# An antibody Fv against ribosomal protein bS20

The target was bS20 from Thermodesulfobacteriota, a protein of the small ribosomal subunit. Its site was largely helical and rich in lysine, interspersed with hydrophobic and acidic side chains. All structures were computed, and every statement about binding is a prediction from a modelled interface rather than a measurement.

Target sequence: MPQHKSAEKELRQSERRRLRNRTFKSRVKTEIKKFLSLLENNDLDAAERQLRVAQSLLQKGVSKGIFHKNKAGNKISELFSKLNQAKIKTSVQTVAEA

Starting design: VH: QVQLQQSGPRLVRPSQTLSLTCAISGDSVSSSSVGWSWIRQSPSRGLEWLGRTLYAYQTDNKYAVSVESRITVNPDTSRNQFTLQLNSVTPEDTALYYCARAPSALILGGYFDYWGQGTLVTVSS VL: QSALTQPASVSGSPGQSITISCTGTSSDDDDYDEVHWYQQHPDKAPKVLLYEDSKRPSGVSSRFSGSKSGNTASLTISGLQAEDQADYHCQSSLFSGIVVFGGGTKLTVL

Co-folded model of the target and the binder:
Amino acid sequence: MPQHKSAEKELRQSERRRLRNRTFKSRVKTEIKKFLSLLENNDLDAAERQLRVAQSLLQKGVSKGIFHKNKAGNKISELFSKLNQAKIKTSVQTVAEA
Amino acid sequence: QVQLQQSGPRLVRPSQTLSLTCAISGDSVSSSSVGWSWIRQSPSRGLEWLGRTLYAYQTDNKYAVSVESRITVNPDTSRNQFTLQLNSVTPEDTALYYCARAPSALILGGYFDYWGQGTLVTVSS
Amino acid sequence: QSALTQPASVSGSPGQSITISCTGTSSDDDDYDEVHWYQQHPDKAPKVLLYEDSKRPSGVSSRFSGSKSGNTASLTISGLQAEDQADYHCQSSLFSGIVVFGGGTKLTVL
């Protein structure tokens, strides 16, 4: 019976870990969507704060083994590129109106 | 209501460039967080995603590894359309080509809620 | 190499329930995201049937339901009707943003 109980424990631990990882990935997606919505509304200050939240979660996911380092890094770079493009667009419009 | 209307040639010779256009009504090619994709279908390979453009702040294109060296997807905001260019085609590129909209950002993934009517492209001598 | 595996064909009689599976296999650490399902009648473009594992777009019958357990998603059609005879495709995405379709399943209503 000890081997049976040990196998049951490993199964329960594996299922809990899988659920935590899925919940974490869902949280990351939610925070990225908030960032994109803020960019759409031209709230660049809030968008930058939200990007830092998403970046922190992506980096935590790497530490937890949920995301591969290179994939998380590529995603972070994409998000910063979108923020920078939005900042440049606003800067160009301000200069043209002046 | 969103509609996607495809146009382009139906016959292309090997080594030439396949060019298709997808005109958008009821939405904008420059809409934030919306991805615009090309997908093809053949009896032997089924549905195969080729690539997409996400225009909103600058072109953020992503392509399938199998075609990434030959493919370009471009938005055209002045005509509210996007195009497919597939270089150096072979008979293996013969397929039914669709354009499609992904209403959520493809950065994380998504689904395709509106599809064009399809364009059967034959690549042969 | 990433793949979504579907049975090539399934069949059922009117009024029965059938289930179509979609199982993800990846050759690297990339995980599949949510699974979406499309119905395709002959000579028509695919039409989204279910999205995000189990959500139904407006106008899609509640006879269509979806679930996912582990790396296998399932589309269930209850109260099978002749008009359900079609091809069914599953689709997901990798975290990298690469989109992957299943090979498709031909449903025959007997």
């Amino acid at each position: 019976m000890p081997q049976h109980k040990s196998a049951e424990k490993e199964l329960r631990q594996s299922e809990r870990r899988r659920l935590r990882n899925r919940t974490f990935k869902s949280r990351v997606k939610t925070e990225i969507k908030k960032f994109l919505s803020l960019l759409e509304n031209n709230d660049l200050d809030a968008a930058e704060r939200q990007l830092r939240v998403a970046q922190s979660l992506l980096q935590k996911g790497v530490s937890k083994g949920i995301f591969h380092k290179n994939k998380a890094g590529n995603k972070i770079s994409e998000l910063f590129s979108k923020l920078n493009q939005a900042k440049i667009k606003t800067s160009v419009q301000t200069v043209a109106e002046a | 209501q969103v509609q996607l209307q495809q146009s382009g040639p139906r016959l292309v010779r090997p080594s030439q460039t396949l060019s298709l256009t997808c005109a958008i009504s009821g939405d904008s090619v420059s809409s934030s967080s919306v991805g615009w994709s090309w997908i093809r279908q053949s009896p032997s390979r089924g549905l195969e995603w080729l690539g997409r453009t996400l225009y909103a702040y600058q072109t953020d294109n992503k392509y399938a590894v199998s075609v990434e060296s030959r493919i370009t997807v471009n938005p055209d905001t002045s005509r509210n359309q996007f195009t497919l260019q597939l270089n150096s085609v072979t008979p293996e590129d013969t397929a039914l080509y669709y354009c499609a909209r992904a209403p959520s950002a493809l950065i994380l993934g998504g689904y395709f809620d509106y599809w064009g009517q399809g364009t059967l492209v034959t690549v042969s001598s | 190499q990433s793949a979504l595996t579907q049975p090539a064909s399934v069949s059922g009689s009117p009024g029965q329930s059938i289930t179509i599976s979609c199982t993800g296999t990846s050759s690297d650490d990339d995980d599949y995201d949510e699974v979406h399902w499309y119905q395709q009648h002959p000579d028509k473009a695919p039409k989204v049937l279910l999205y995000e594992d189990s959500k139904r777009p407006s106008g899609v019958s509640s006879r269509f339901s979806g679930s996912k357990s582990g790396n296998t998603a399932s589309l269930t059609i209850s109260g099978l009707q002749a008009e359900d005879q079609a091809d069914y495709h599953c689709q997901s995405s990798l975290f990298s943003g690469i989109v992957v379709f299943g090979g498709g399943t031909k449903l025959t209503v007997l």

Binder residues are marked VH or VL and numbered sequentially along each chain; unmarked residues belong to the target. Each mutant was made from, and compared with, the best design so far, termed the parent.

## The VH loops and their neighbours

VH I107→Y replaced a CDR-H3 isoleucine that rested against K75. Under this substitution the predicted interface became far stronger, and the mutant became the parent. The tyrosine lay along K29, I32, K33 and L36, while VH S33 gained a hydrogen bond to E40. The broad ring probably suited this strip of aliphatic side chains and lysine stems.

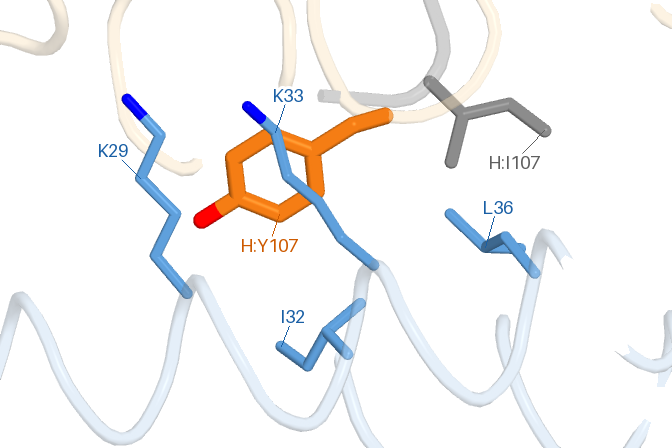
VH I107→Y beside K29, I32, K33 and L36, with the old binder laid onto the new pose (old side chain gray, new orange, target blue). In every panel, a dashed line is a polar contact in that particular model; the description keeps to bonds found in a majority of the models.

VH Q58→G and T59→W altered CDR-H2, where only the glutamine touched the target, at Q85. This mutant was predicted to bind more tightly and was carried forward. Neither new residue made a lasting contact, although VH L106 now reached K82. Direct contacts offered little explanation; loop shape may have mattered.

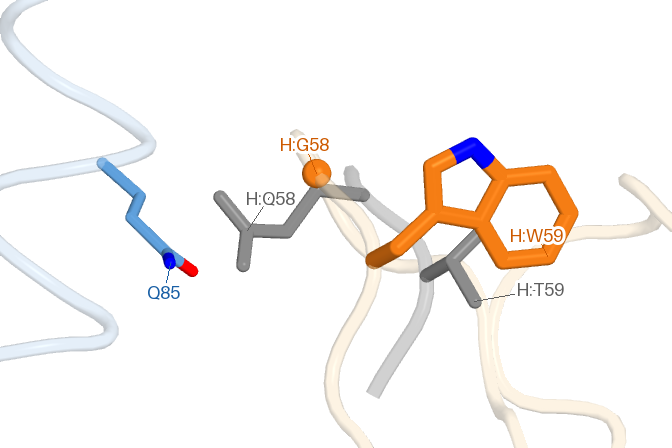
VH Q58→G and T59→W, with Q85.

VH A56→V, D60→I and L106→R changed residues that respectively grazed Q85, formed a salt bridge with K82, and lay against L36, E40 and K82. Set against the parent, the mutant was a far weaker predicted binder. It could not be placed reliably; removing an acid and adding a base near K82 may have been unfavourable.

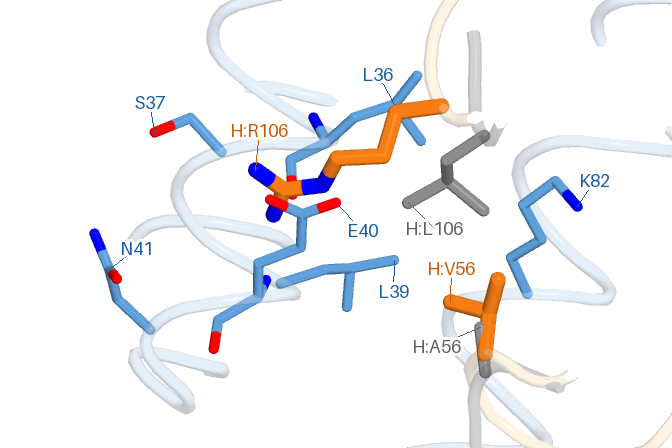
VH L106→R and A56→V laid onto the parent's pose, near L36, L39, E40 and K82.

VH Y55→D and L106→H came with VL D28→S and D31→P. VH Y55 had brushed K89, the leucine had met L36, E40 and K82, and VL D28 had made a backbone hydrogen bond to K25; VL D31 had no steady partner. The set was expected to weaken binding greatly. No dependable pose emerged, leaving the cause unresolved.

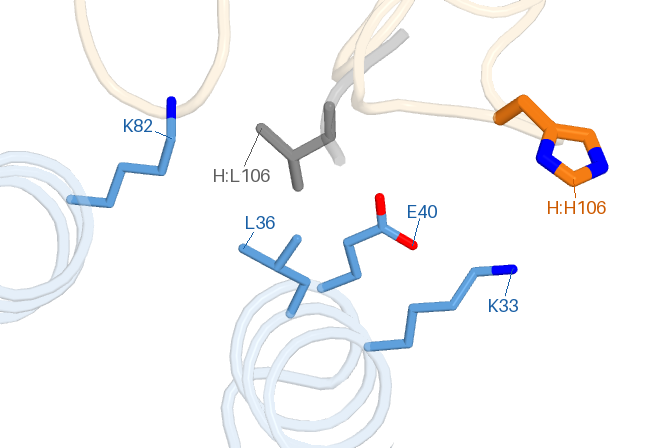
VH L106→H laid onto the parent's pose, near K33, L36, E40 and K82.

VH Y107→F and L108→V, with VL D28→S, changed the ring on the K29–L36 strip, a leucine grazing K75 and the aspartate bonded to K25. The modelled interface became weaker. The phenylalanine kept I32 and L36 but moved toward F35, L39, E78, L79 and K82, while the valine and serine lacked steady contacts. Either the relocation or the lost K25 bond could have contributed.

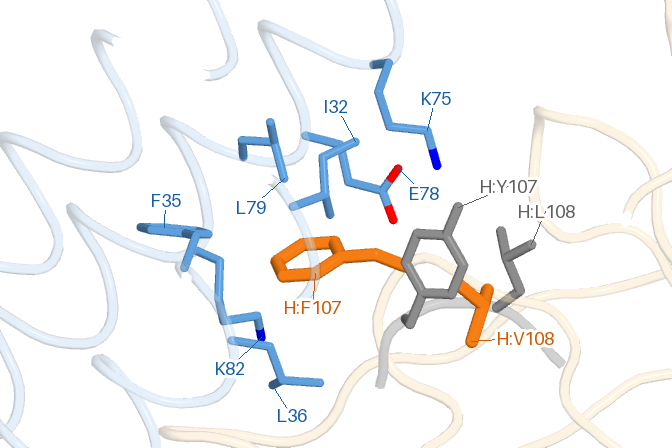
VH Y107→F and L108→V, with I32, F35, L36, K75 and L79.

VH Y57→L, L106→H and Y107→L were combined with VL D30→Y, at a position without steady contact. VH Y57 had hydrogen-bonded to N42 and the L39 backbone while lying against Q85, A86 and K89; the CDR-H3 pair had covered the strip, E40 and K82. The mutant was predicted to bind far less tightly. Its pose was uncertain, but losing both aromatic rings plausibly removed much of the packing.

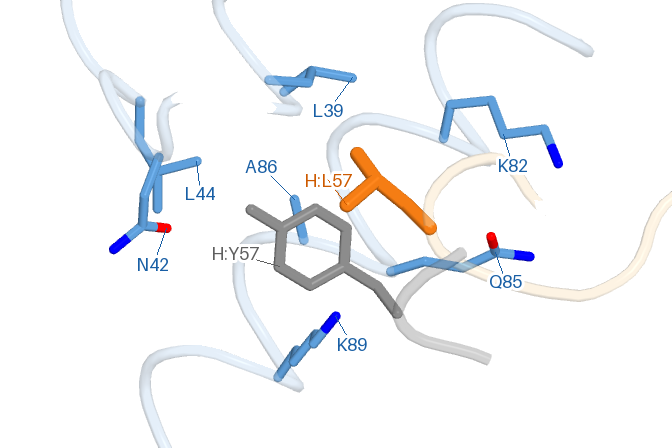
VH Y57→L, with L39, N42, Q85, A86 and K89.

VH A56→F and Y107→F, with VL D33→S, replaced the alanine near Q85, the tyrosine on the strip and an aspartate paired with K29. This mutant was a stronger predicted binder and became the parent. VH F56 settled against L39 and E40, VH F107 stayed on the strip, and VL S33 only skimmed K29. The added packing may have outweighed the lost salt bridge, although no substitution was isolated.

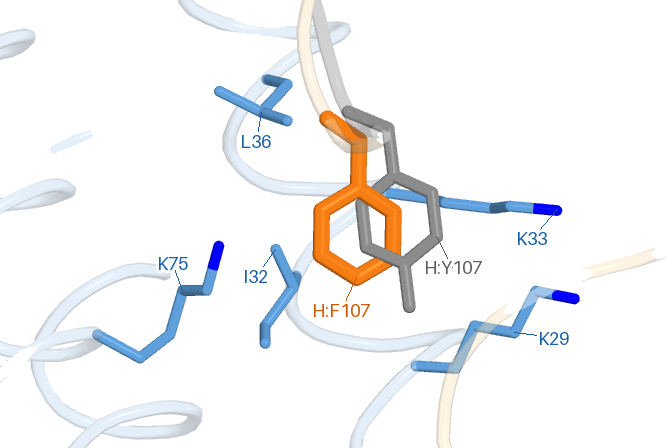
VH Y107→F, with K29, I32, K33 and L36.

## CDR-L3, CDR-H2 and the surrounding contacts

VL S27→Q, D31→Y and F95→D changed a serine brushing K25, an aspartate touching K25 and paired with K71, and a CDR-L3 ring seated against I32, L58 and K75. They were expected to weaken binding greatly. VL Q27 grazed K71, VL Y31 met F67, and VL D95 kept only a backbone hydrogen bond to K75. The VH salt bridges to E78 and K82 also disappeared. A carboxylate was probably a poor replacement for hydrophobic packing.

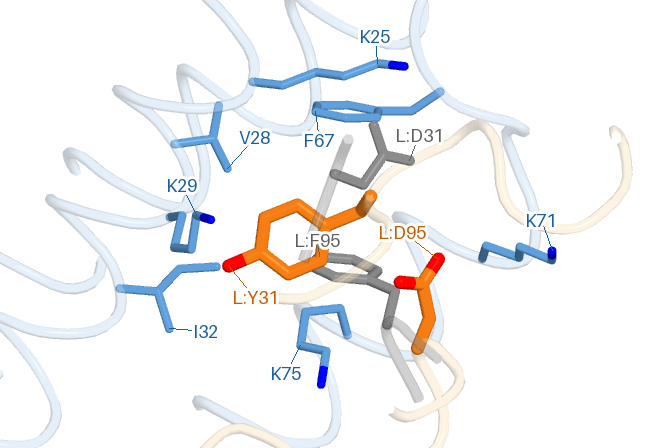
VL D31→Y and F95→D, with K25, I32, F67, K71 and K75.

VH F56→K and L106→F, with VL E34→Y, altered the packing around L36, L39, E40 and K82 and a salt bridge to K33. The computed interface became weaker. In a shifted pose, the lysine hydrogen-bonded to N42 and the E40 backbone, VH F106 made a backbone bond to E40, and VL Y34 touched K33. These apparently did not repay lost bonds to L39, K82 and K89.

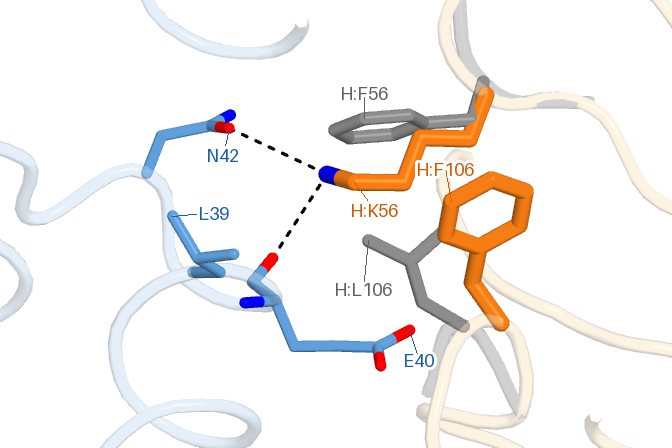
VH F56→K and L106→F near L39, E40 and N42, with the old binder laid onto the new pose.

VH Y57→T accompanied VL S27→G, D28→T and F95→L. The tyrosine had bonded to L39 and N42 and the phenylalanine had covered I32, L58 and K75, whereas the CDR-L1 pair had little contact. The mutant was predicted to bind far less tightly. VH T57 retained only Q85 and A86, and VL L95 only K75, suggesting that the smaller side chains lacked reach.

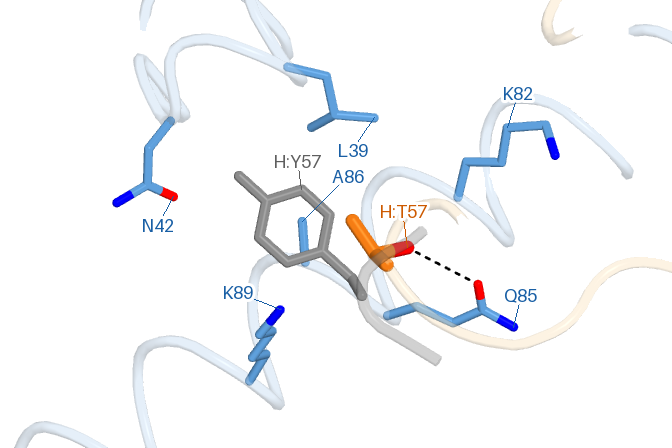
VH Y57→T, with L39, N42, Q85 and A86.

VH F56→Y and VL F95→G changed the rings lying on L39 and E40 and on I32, L58 and K75, respectively. Against the parent, this was a far weaker predicted binder. The pose moved, with VH Y56 meeting the L39 backbone and K89, and VL G95 making a backbone bond to K82. Removing the CDR-L3 ring may have released an anchor, though the added hydroxyl could also have contributed.

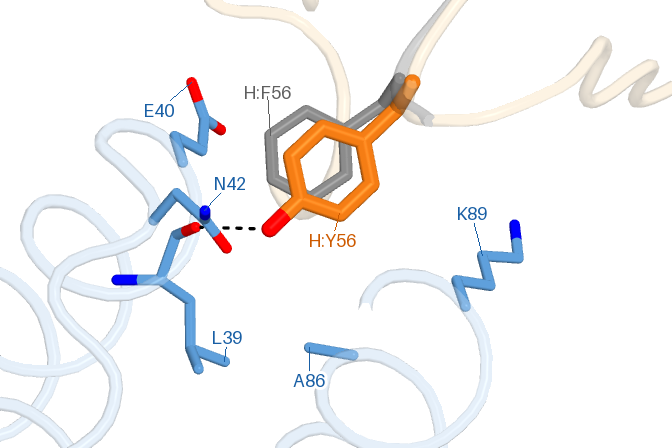
VH F56→Y near L39, E40 and K89, with the old binder laid onto the new pose.

VH Y55→F and Y57→L replaced tyrosines that hydrogen-bonded to K89 and to L39 and N42, respectively. The pair was expected to weaken binding greatly. VH F55 had no stable contact, and VH L57 touched only Q85 and A86. Neither side chain can hydrogen-bond, which probably mattered at this polar edge.

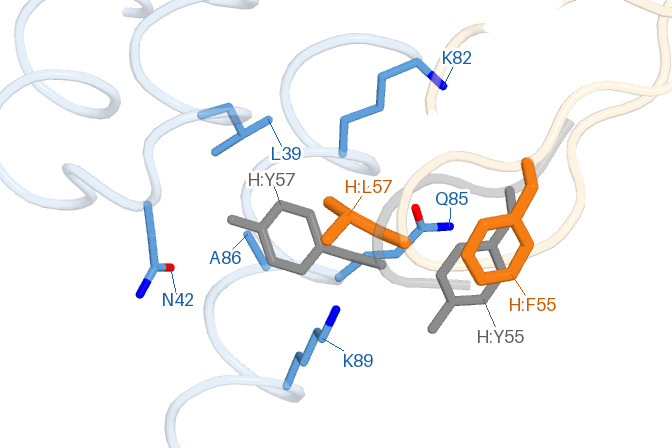
VH Y57→L and Y55→F, with L39, N42, Q85, A86 and K89.

VH Y57→L recurred with VL S27→E and Y32→E, changing the partner of L39 and N42, a serine grazing K25 and an unengaged tyrosine. The modelled interface became weaker. The leucine kept only A86, while VL E32 formed a salt bridge with R22, which seemingly could not compensate.

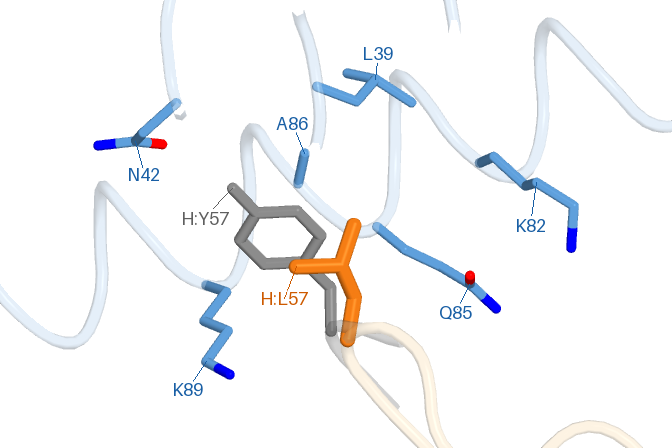
VH Y57→L, with L39, N42, A86 and K89.

## CDR-L1 and the VH contacts

VH F107→Y was joined by VL D30→W, Y32→M and E34→Y. The phenylalanine had occupied the strip, VL D30 had skimmed R22 and K25, VL Y32 had no steady partner, and VL E34 had paired with K33. The mutant was predicted to bind more tightly and became the parent. VH Y107 held the strip, VL M32 nestled among K25, V28, K29 and F67, and VL Y34 lay against K29 and K33, hydrogen-bonding to the latter. VL W30 made no steady contact. VL D28 and VL D29 gained salt bridges to K25 and K71 as the VH bridges to E78 and K82 lapsed. A closer overall fit of CDR-L1 was the likely benefit.

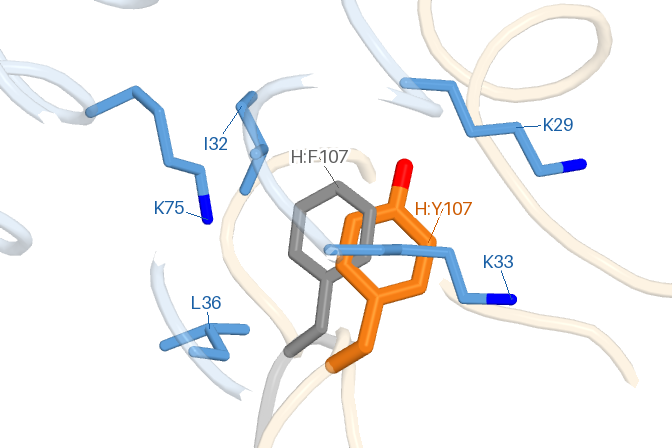
VH F107→Y, with K29, I32, K33 and L36.

VH Y57→F and L106→F, with VL D29→S, changed residues that respectively bonded to L39 and N42, touched E40 and paired with K71. Set against the parent, the mutant was a weaker predicted binder. VH F57 kept extensive packing but no hydrogen bonds, VH F106 met L36, E78 and K82, and VL S29 lost K71. The extra packing apparently did not replace the polar contacts.

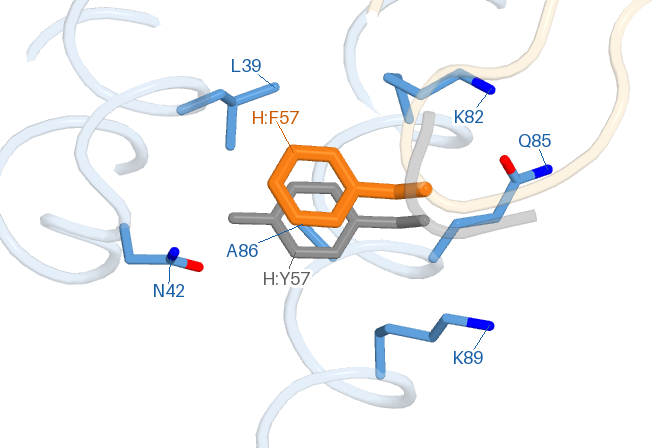
VH Y57→F, with L39, N42, K82, Q85, A86 and K89.

VH Y57→N and L108→Y came with VL D31→I and Y34→Q. In order, the old residues had bonded to L39 and N42, grazed K75, formed salt bridges with R22 and K25, and covered K29 and K33. The set was expected to weaken binding greatly. No trustworthy pose was obtained, so the loss could not be apportioned.

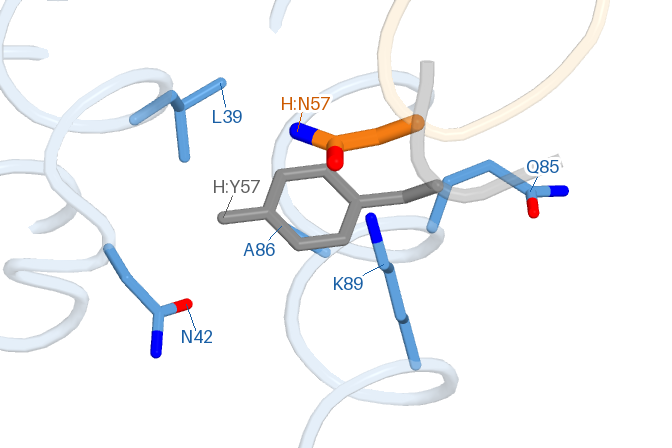
VH Y57→N, with L39, N42, Q85, A86 and K89.

## The interface as a whole

The best design carried VH A56→F, Q58→G, T59→W and I107→Y with VL D30→W, Y32→M, D33→S and E34→Y. It had a confidently modelled interface and was predicted to bind far more strongly than the start.

Final design: VH: QVQLQQSGPRLVRPSQTLSLTCAISGDSVSSSSVGWSWIRQSPSRGLEWLGRTLYFYGWDNKYAVSVESRITVNPDTSRNQFTLQLNSVTPEDTALYYCARAPSALYLGGYFDYWGQGTLVTVSS VL: QSALTQPASVSGSPGQSITISCTGTSSDDWDMSYVHWYQQHPDKAPKVLLYEDSKRPSGVSSRFSGSKSGNTASLTISGLQAEDQADYHCQSSLFSGIVVFGGGTKLTVL

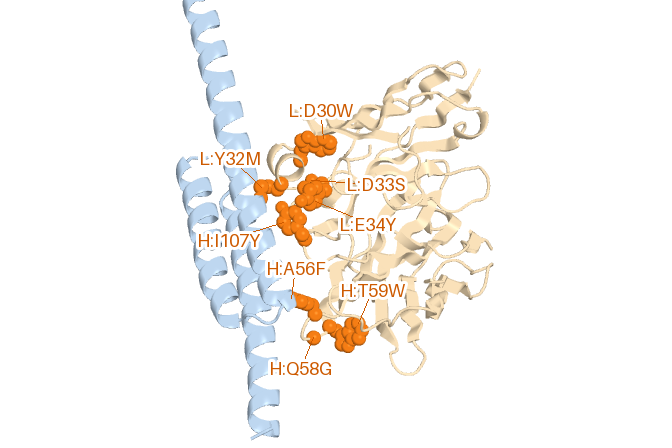
The final complex, with the target pale blue, the binder pale orange and side chains differing from the start as orange spheres.

The predictions favoured an aromatic ring at VH 107 against K29, I32, K33 and L36. Only tyrosine was tested alone, but phenylalanine also occurred in an improved mutant. On evidence from combined substitutions, they also favoured tyrosine at VH 57 for bonding to L39 and N42, and phenylalanine at VL 95 against L58 and K75. These were supported by VH Y55 at K89 and VH F56 on L39 and E40. In CDR-L1, the preferred arrangement laid VL M32 and VL Y34 along lysine stems while aspartates met R22, K25 and K71.

Every mutant that replaced VH Y55, VH Y57, VH L106 or VL F95 had weaker predicted binding, though always with other changes present. The predictions therefore argued against shrinking these rings, removing the tyrosine hydroxyls, or placing a basic or aromatic residue at VH 106, whereas individual salt bridges could be given up when packing improved elsewhere.